Designing a minibinder against a Cro/Cl family transcriptional regulator

The target is a Cro/Cl family transcriptional regulator, with this sequence: MSIEQIISRLKACPEIRTKTRIAEICGVTIQAVRGWKRIPSEHCRRLEVAACGAVTRYEMRPDVFGPAFNDDSDLTAA

The binder starts as: SKRKKKALIRMGKRLREKGLLSAATARLFDADEEDFEDDDVEYLLEKMRREGGEEYEPVKRAVERAQ

Here is the predicted structure of the unmutated complex.
Amino acid sequence: MSIEQIISRLKACPEIRTKTRIAEICGVTIQAVRGWKRIPSEHCRRLEVAACGAVTRYEMRPDVFGPAFNDDSDLTAA
Amino acid sequence: SKRKKKALIRMGKRLREKGLLSAATARLFDADEEDFEDDDVEYLLEKMRREGGEEYEPVKRAVERAQ
């Protein structure tokens, strides 16, 4: 998933809505957010919490946290 | 609007110079007006209202005067 897709999905969250809030959540400048090629791994948990789980750390950085497992599919089967 | 966002940045930098803003809020005003979205205007006004004390009234006036 591209950085643009991740940012767009974060902005769709009512608790976030804007890059300004992403920057504030992460403790960086808005220009830093604009320059991101990938979400910094140290910000992923905080952004996931702010998104109420709508965008997960596994989606943001699969290279760091591993690929998403779709636990909901397993839970649905159970 | 672009003019409201420009006024917002100018006034936020003024409050930052006066030492009235928290470090987190002050950092947000390093942006250009293209970086702000329409929802940001009201959001940042509220932060400046909370943090700016008596200096908020000139901020509110400047943003309201912008088209």

All structures and outcomes here are computed predictions, plausible but untested by experiment.

Would you rate the binder mutation E37Q as positive, negative or null for affinity? Strongly negative, by prediction. E37, in the binder's third helix, forms a salt bridge with target K11, rests against T18 and hydrogen bonds to the backbone of K19. Glutamine has a similar shape but no charge, and the mutant cannot be placed reliably on the target. The charge seems to matter, so the starting design remains the incumbent, the best so far.

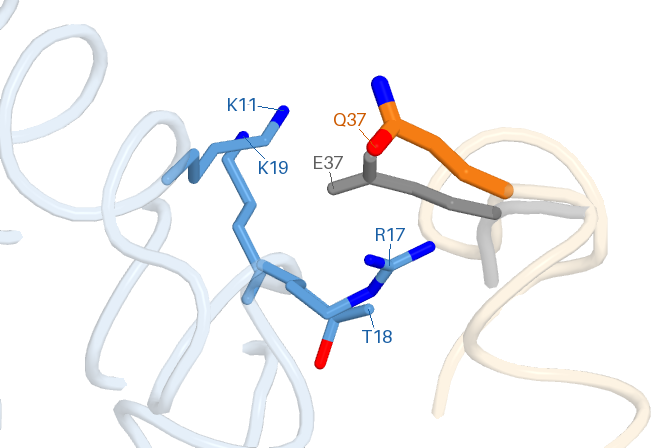
E37Q near target K11, R17, T18 and K19, with the old side chain gray, the new one orange and target residues blue. Here and below, any dashes link polar atoms that lie close in one sampled model; some don't hold up in repeat predictions, and the text doesn't count them.

Do D32P and D35F together weaken the interaction? Yes, a severe weakening is predicted. Binder loop residue D32 only grazes target Q31, but D35, in the third helix, lies against target I30 and pairs with R34. Phenylalanine cannot keep that salt bridge, and proline restricts the loop. Either could explain why no dependable complex emerges.

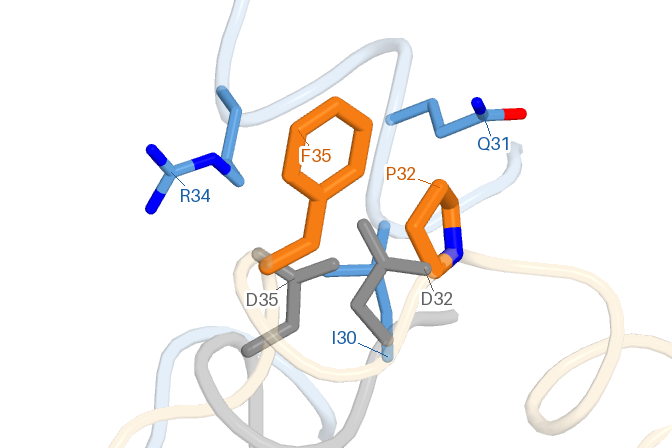
D35F and D32P near target I30, Q31 and R34.

Where does the Y43D mutant land relative to the incumbent? Far below it in predicted binding. Y43, in the binder's fourth helix, lies against target R21 and E24 and hydrogen bonds to both. The mutant's placement is uncertain. Aspartate probably offers too little reach and surface, and its charge may repel E24.

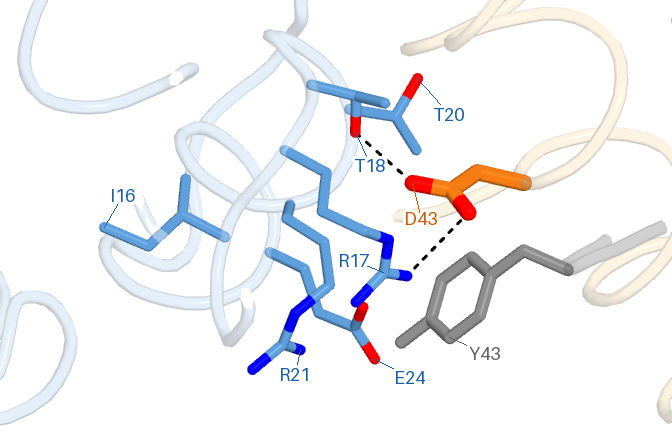
Y43D near target I16, R17, T18, T20, R21 and E24.

Does the mutant carrying L28V and F36L lose affinity for the target? No, predicted affinity is about the same. In the binder's second helix, L28 contacts target T20 and E24, while the shorter valine keeps only T20. In the third helix, F36 rests on target I30, which leucine just brushes. Binder R27 also loses its hold on target G27 and V28. New contacts may compensate: binder D35 makes a backbone hydrogen bond to target K19, and binder D39 meets target K11 and T18. With no gain, neither mutation is kept.

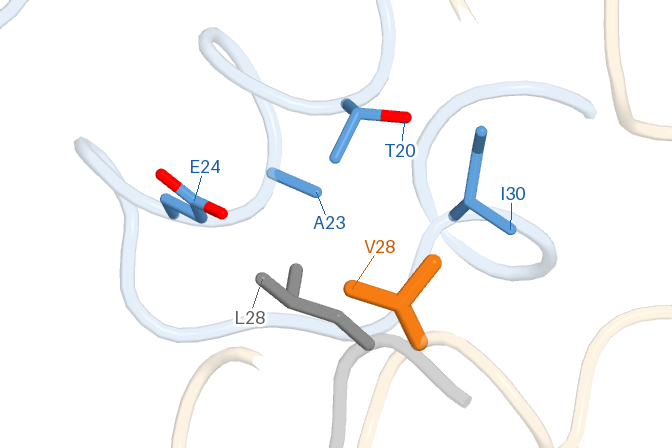
L28V near target T20, A23, E24 and I30.

Is R27M worth making? Not for binding, as little change is expected. Binder R27, in the second helix, stretches along the target loop of G27, V28 and T29 and hydrogen bonds to the G27 backbone. Methionine gives up G27 but still lies along V28 and T29, and binder L28 picks up target I30. A long, flexible side chain apparently serves here even without the charge or hydrogen bond. The incumbent stands.

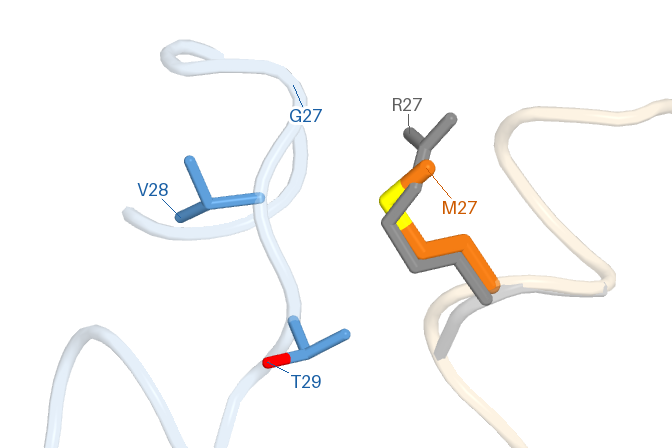
R27M near target G27, V28 and T29.

What does Y43N do to the binder's affinity? It lowers it, according to the prediction. The tyrosine's contacts with target R21 and E24 give way to an uncertain binding arrangement. Asparagine is neutral and fares less badly than aspartate, yet still falls short, which suggests that the ring's size and reach matter in their own right.

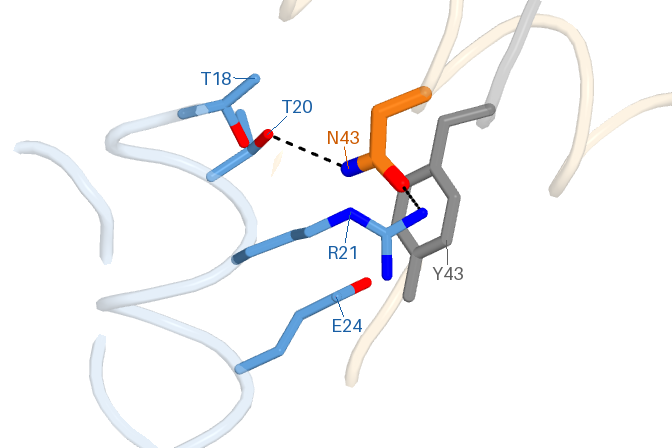
Y43N near target T18, T20, R21 and E24.

Is D39I positive, negative or null for affinity? Most likely positive, with a large predicted gain. D39, in the loop before the binder's fourth helix, forms a salt bridge with target R17. Isoleucine abandons it and makes only glancing contact with target T20 and I30. Around it the interface shifts: binder D38 lies against target K19 and forms a salt bridge with it, and binder D35 reaches target Q31. Meanwhile binder L28 leaves target T20, and binder A31 and F36 draw back from target I30. The benefit may come from this reseating more than from the isoleucine's own contacts. This mutant becomes the incumbent.

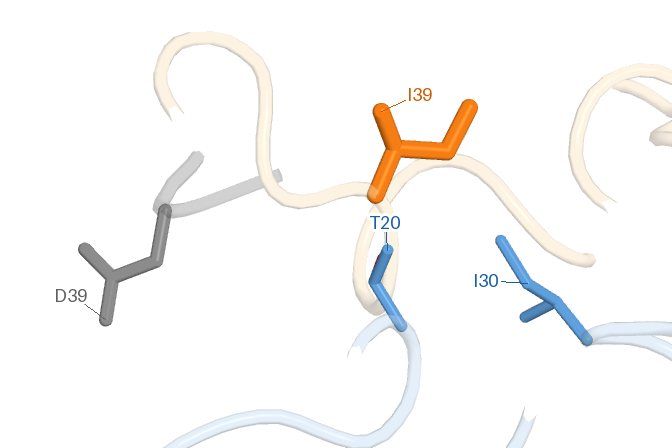
D39I near target T20 and I30, with the old binder superimposed on the new pose.

Do D35E and Y43R weaken the interaction? Yes, sharply, in the prediction. Binder D35 now sits against target I30 and Q31 while pairing with R34, and binder Y43 lies along target R21 and E24, hydrogen bonding to the latter. Glutamate lengthens the acid, and arginine replaces the ring with a positive charge near target R21. The model finds no convincing fit, and the two effects cannot be separated.

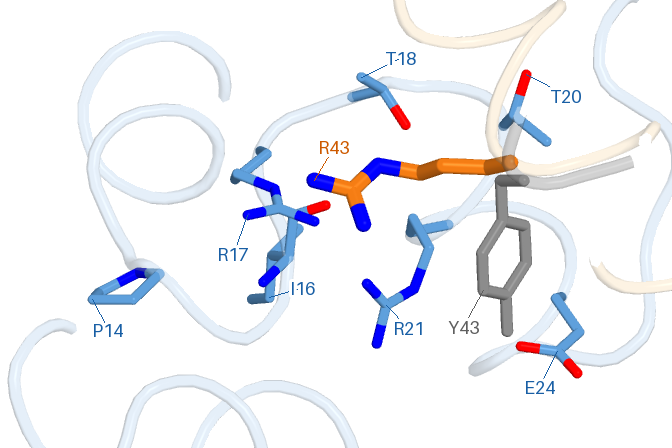
Y43R superimposed on the earlier design's pose, near target P14, I16, R17, T18, T20, R21 and E24.

Where does the D30Q mutant stand against the incumbent? On par in predicted binding. Binder D30, in the second helix, only skims target T29. The longer glutamine settles against it, and binder D38 gains a salt bridge with target K11. Added contacts do not necessarily improve a design, and the mutation is set aside.

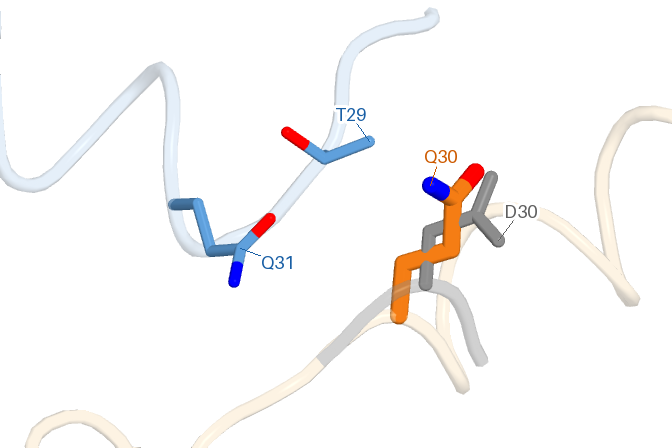
D30Q near target T29 and Q31.

Does the mutant with R27Y and L44M lose affinity? Yes, a large loss is predicted. Binder R27 follows the target's G27 to T29 loop, and L44, in the binder's fourth helix, rests on target T20. The mutant has no trustworthy docked position. A rigid ring may suit the loop poorly, or methionine may fit T20 less well than leucine, but the pair does not tell us which.

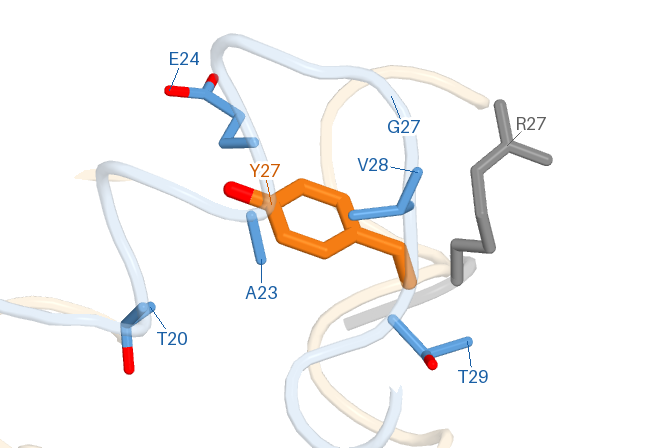
R27Y superimposed on the earlier design's pose, near target T20, A23, E24, G27, V28 and T29.

Would R27N be worthwhile? Probably not, since binding is predicted to fall. Where arginine lies along target G27, V28 and T29, asparagine scarcely reaches them. The hydrogen bond to the G27 backbone goes, as does one from binder D40 to target T18. Methionine also lacked the G27 bond and was tolerated in the starting design, so lost length is the likelier cause.

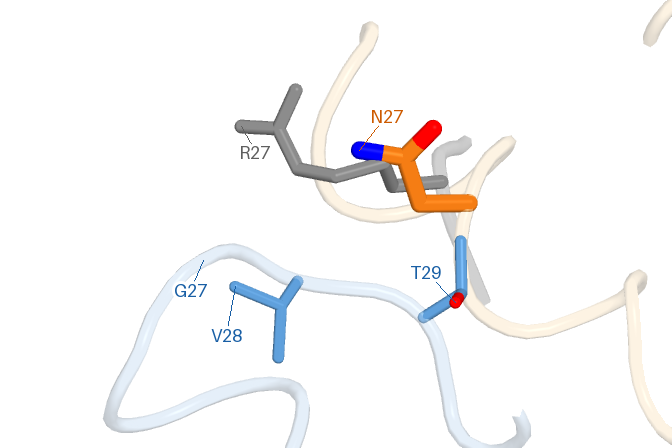
R27N near target G27, V28 and T29.

What does D32S do to affinity? It is predicted to raise it. Binder loop residue D32 has no consistent contact with the target, and serine only brushes target R34. Binder R27 even loses target T29, and binder D38 loses its salt bridge with target K19. The contacts do not explain the gain, though removing a charge from this acidic stretch of the binder might help the loop settle. D32S joins D39I in the incumbent.

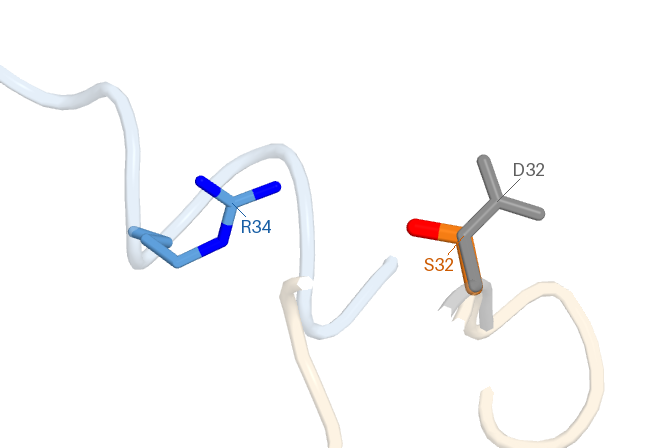
D32S near target R34.

How would you rate Y43P with K47F: positive, negative or null? Very negative, the prediction says. Both positions lie in the binder's fourth helix and engage target E24, Y43 through a hydrogen bond and close contact, K47 through a salt bridge. Neither replacement can supply those polar bonds, and proline may also distort the helix. No reliable complex is found, and the blame cannot be divided.

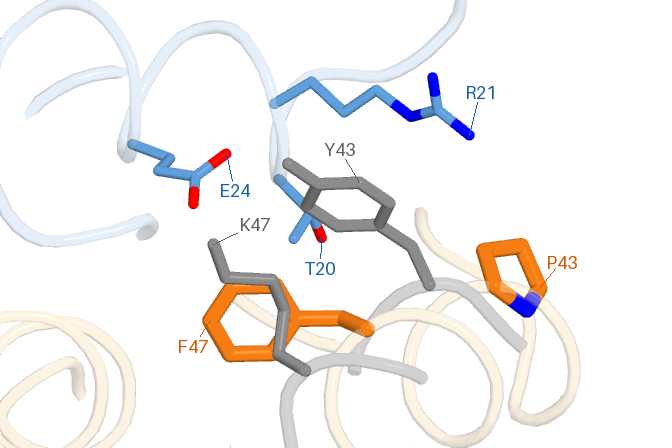
Y43P and K47F superimposed on the earlier design's pose, near target T20, R21 and E24.

Do R27K and F36Y weaken the interaction? No, it is predicted to tighten. Binder K27 keeps arginine's hydrogen bond to the target G27 backbone and its contact with V28, though it lies less closely against G27. Binder position 36 has no lasting target contact as either phenylalanine or tyrosine. Lysine fits the apparent preference for a long, flexible side chain, but the contacts do not account for the improvement, and neither mutation can be credited alone. Both enter the incumbent.

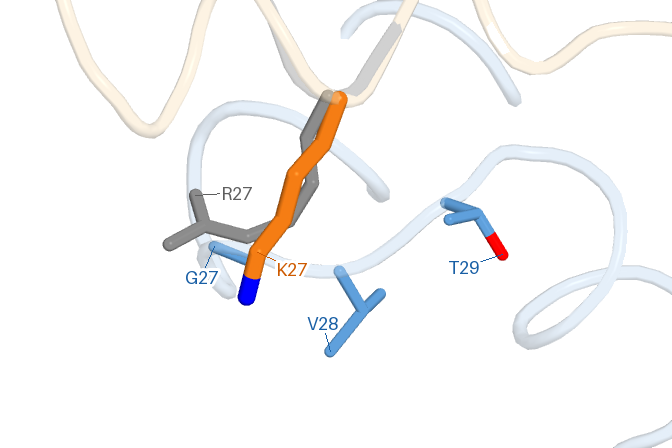
R27K near target G27, V28 and T29.

Where does the A31G mutant land? Far below the incumbent in predicted binding. Binder A31, in the loop after the second helix, makes only faint contact with target I30, yet with glycine the binder's position becomes uncertain. So small a contact hardly explains the loss. Glycine may loosen the loop that leads into the third helix.

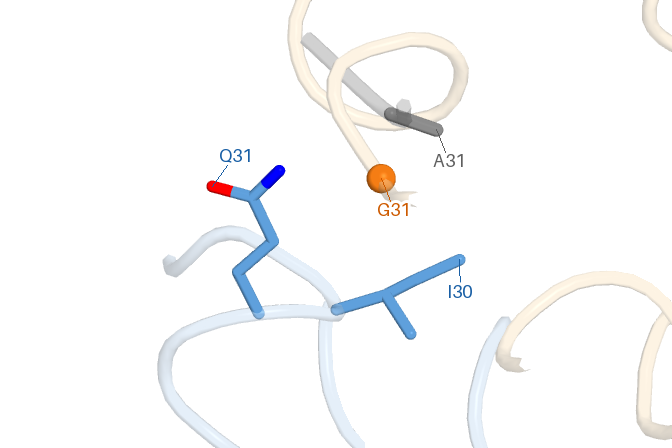
A31G near target I30 and Q31.

Does D35F on its own cost affinity? Yes, a great deal is predicted to be lost. Binder D35 contacts target I30 and Q31 and forms a salt bridge with R34. Phenylalanine lies against Q31 and R34 but gives up I30 and the salt bridge, and neighbouring binder E34 loses its own bridge to target R34. That arginine appears to need acidic partners more than a hydrophobic surface.

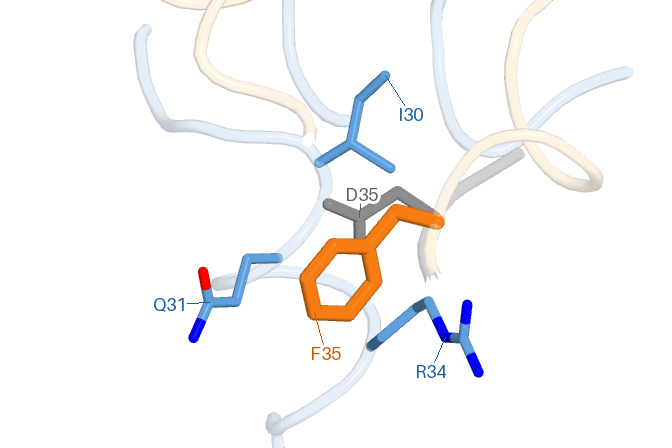
D35F near target I30, Q31 and R34.

Is L28Y worth making? Probably not, as a steep fall in binding is predicted. Binder L28 now nestles against A23 and E24 on a target helix, and the tyrosine mutant cannot be docked with any certainty. The smaller valine was tolerated earlier alongside F36L, so the ring is probably too bulky for this spot.

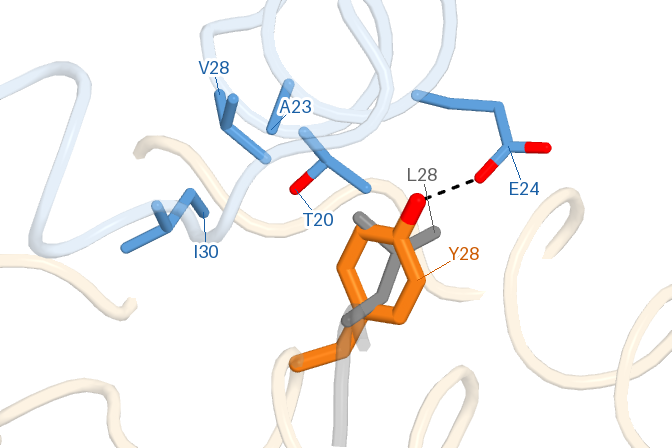
L28Y near target T20, A23, E24, V28 and I30.

The best design overall carries R27K, D32S, F36Y and D39I, and has a confidently modelled interface and far better predicted binding than the start: SKRKKKALIRMGKRLREKGLLSAATAKLFDASEEDYEDIDVEYLLEKMRREGGEEYEPVKRAVERAQ

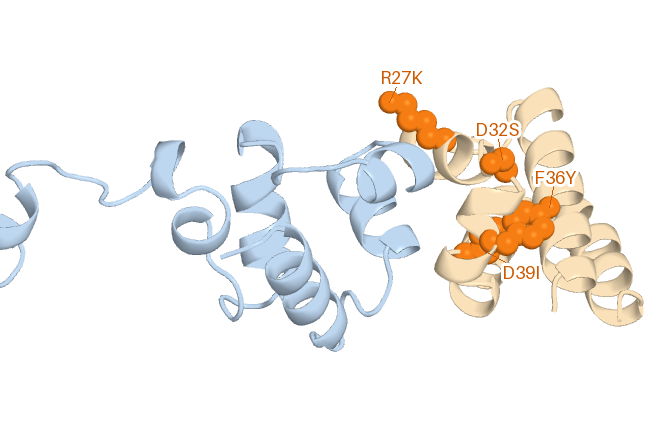
The final complex, with the target pale blue, the binder pale orange and side chains that differ from the start as orange spheres.

For this target, the predictions favor a binder that meets the T18 to E24 stretch with both polar bonds and close-fitting nonpolar surfaces. Binder Y43 covers target R21 and E24, and every mutant that replaces it fares worse. Binder K47 pairs with target E24, D40 bonds to target T18, T20 and R21, D38 meets target K19 and T20, and L44 rests on target T20. Support for those four comes mainly from modelled contacts, as none is mutated alone.

Elsewhere, the predictions favor acids at binder positions 34 and 35 facing target R34, a long, flexible side chain at 27 along the target's G27 and V28, and a modest aliphatic one at 28. Binder E37 matters in the starting design, although it is not among the final contacts. Acids are not favored everywhere, since isoleucine at 39 and serine at 32 each outperform aspartate. The changes to avoid are a short side chain at binder position 27 or 43, an aromatic ring at 28 or 35, and glycine at 31.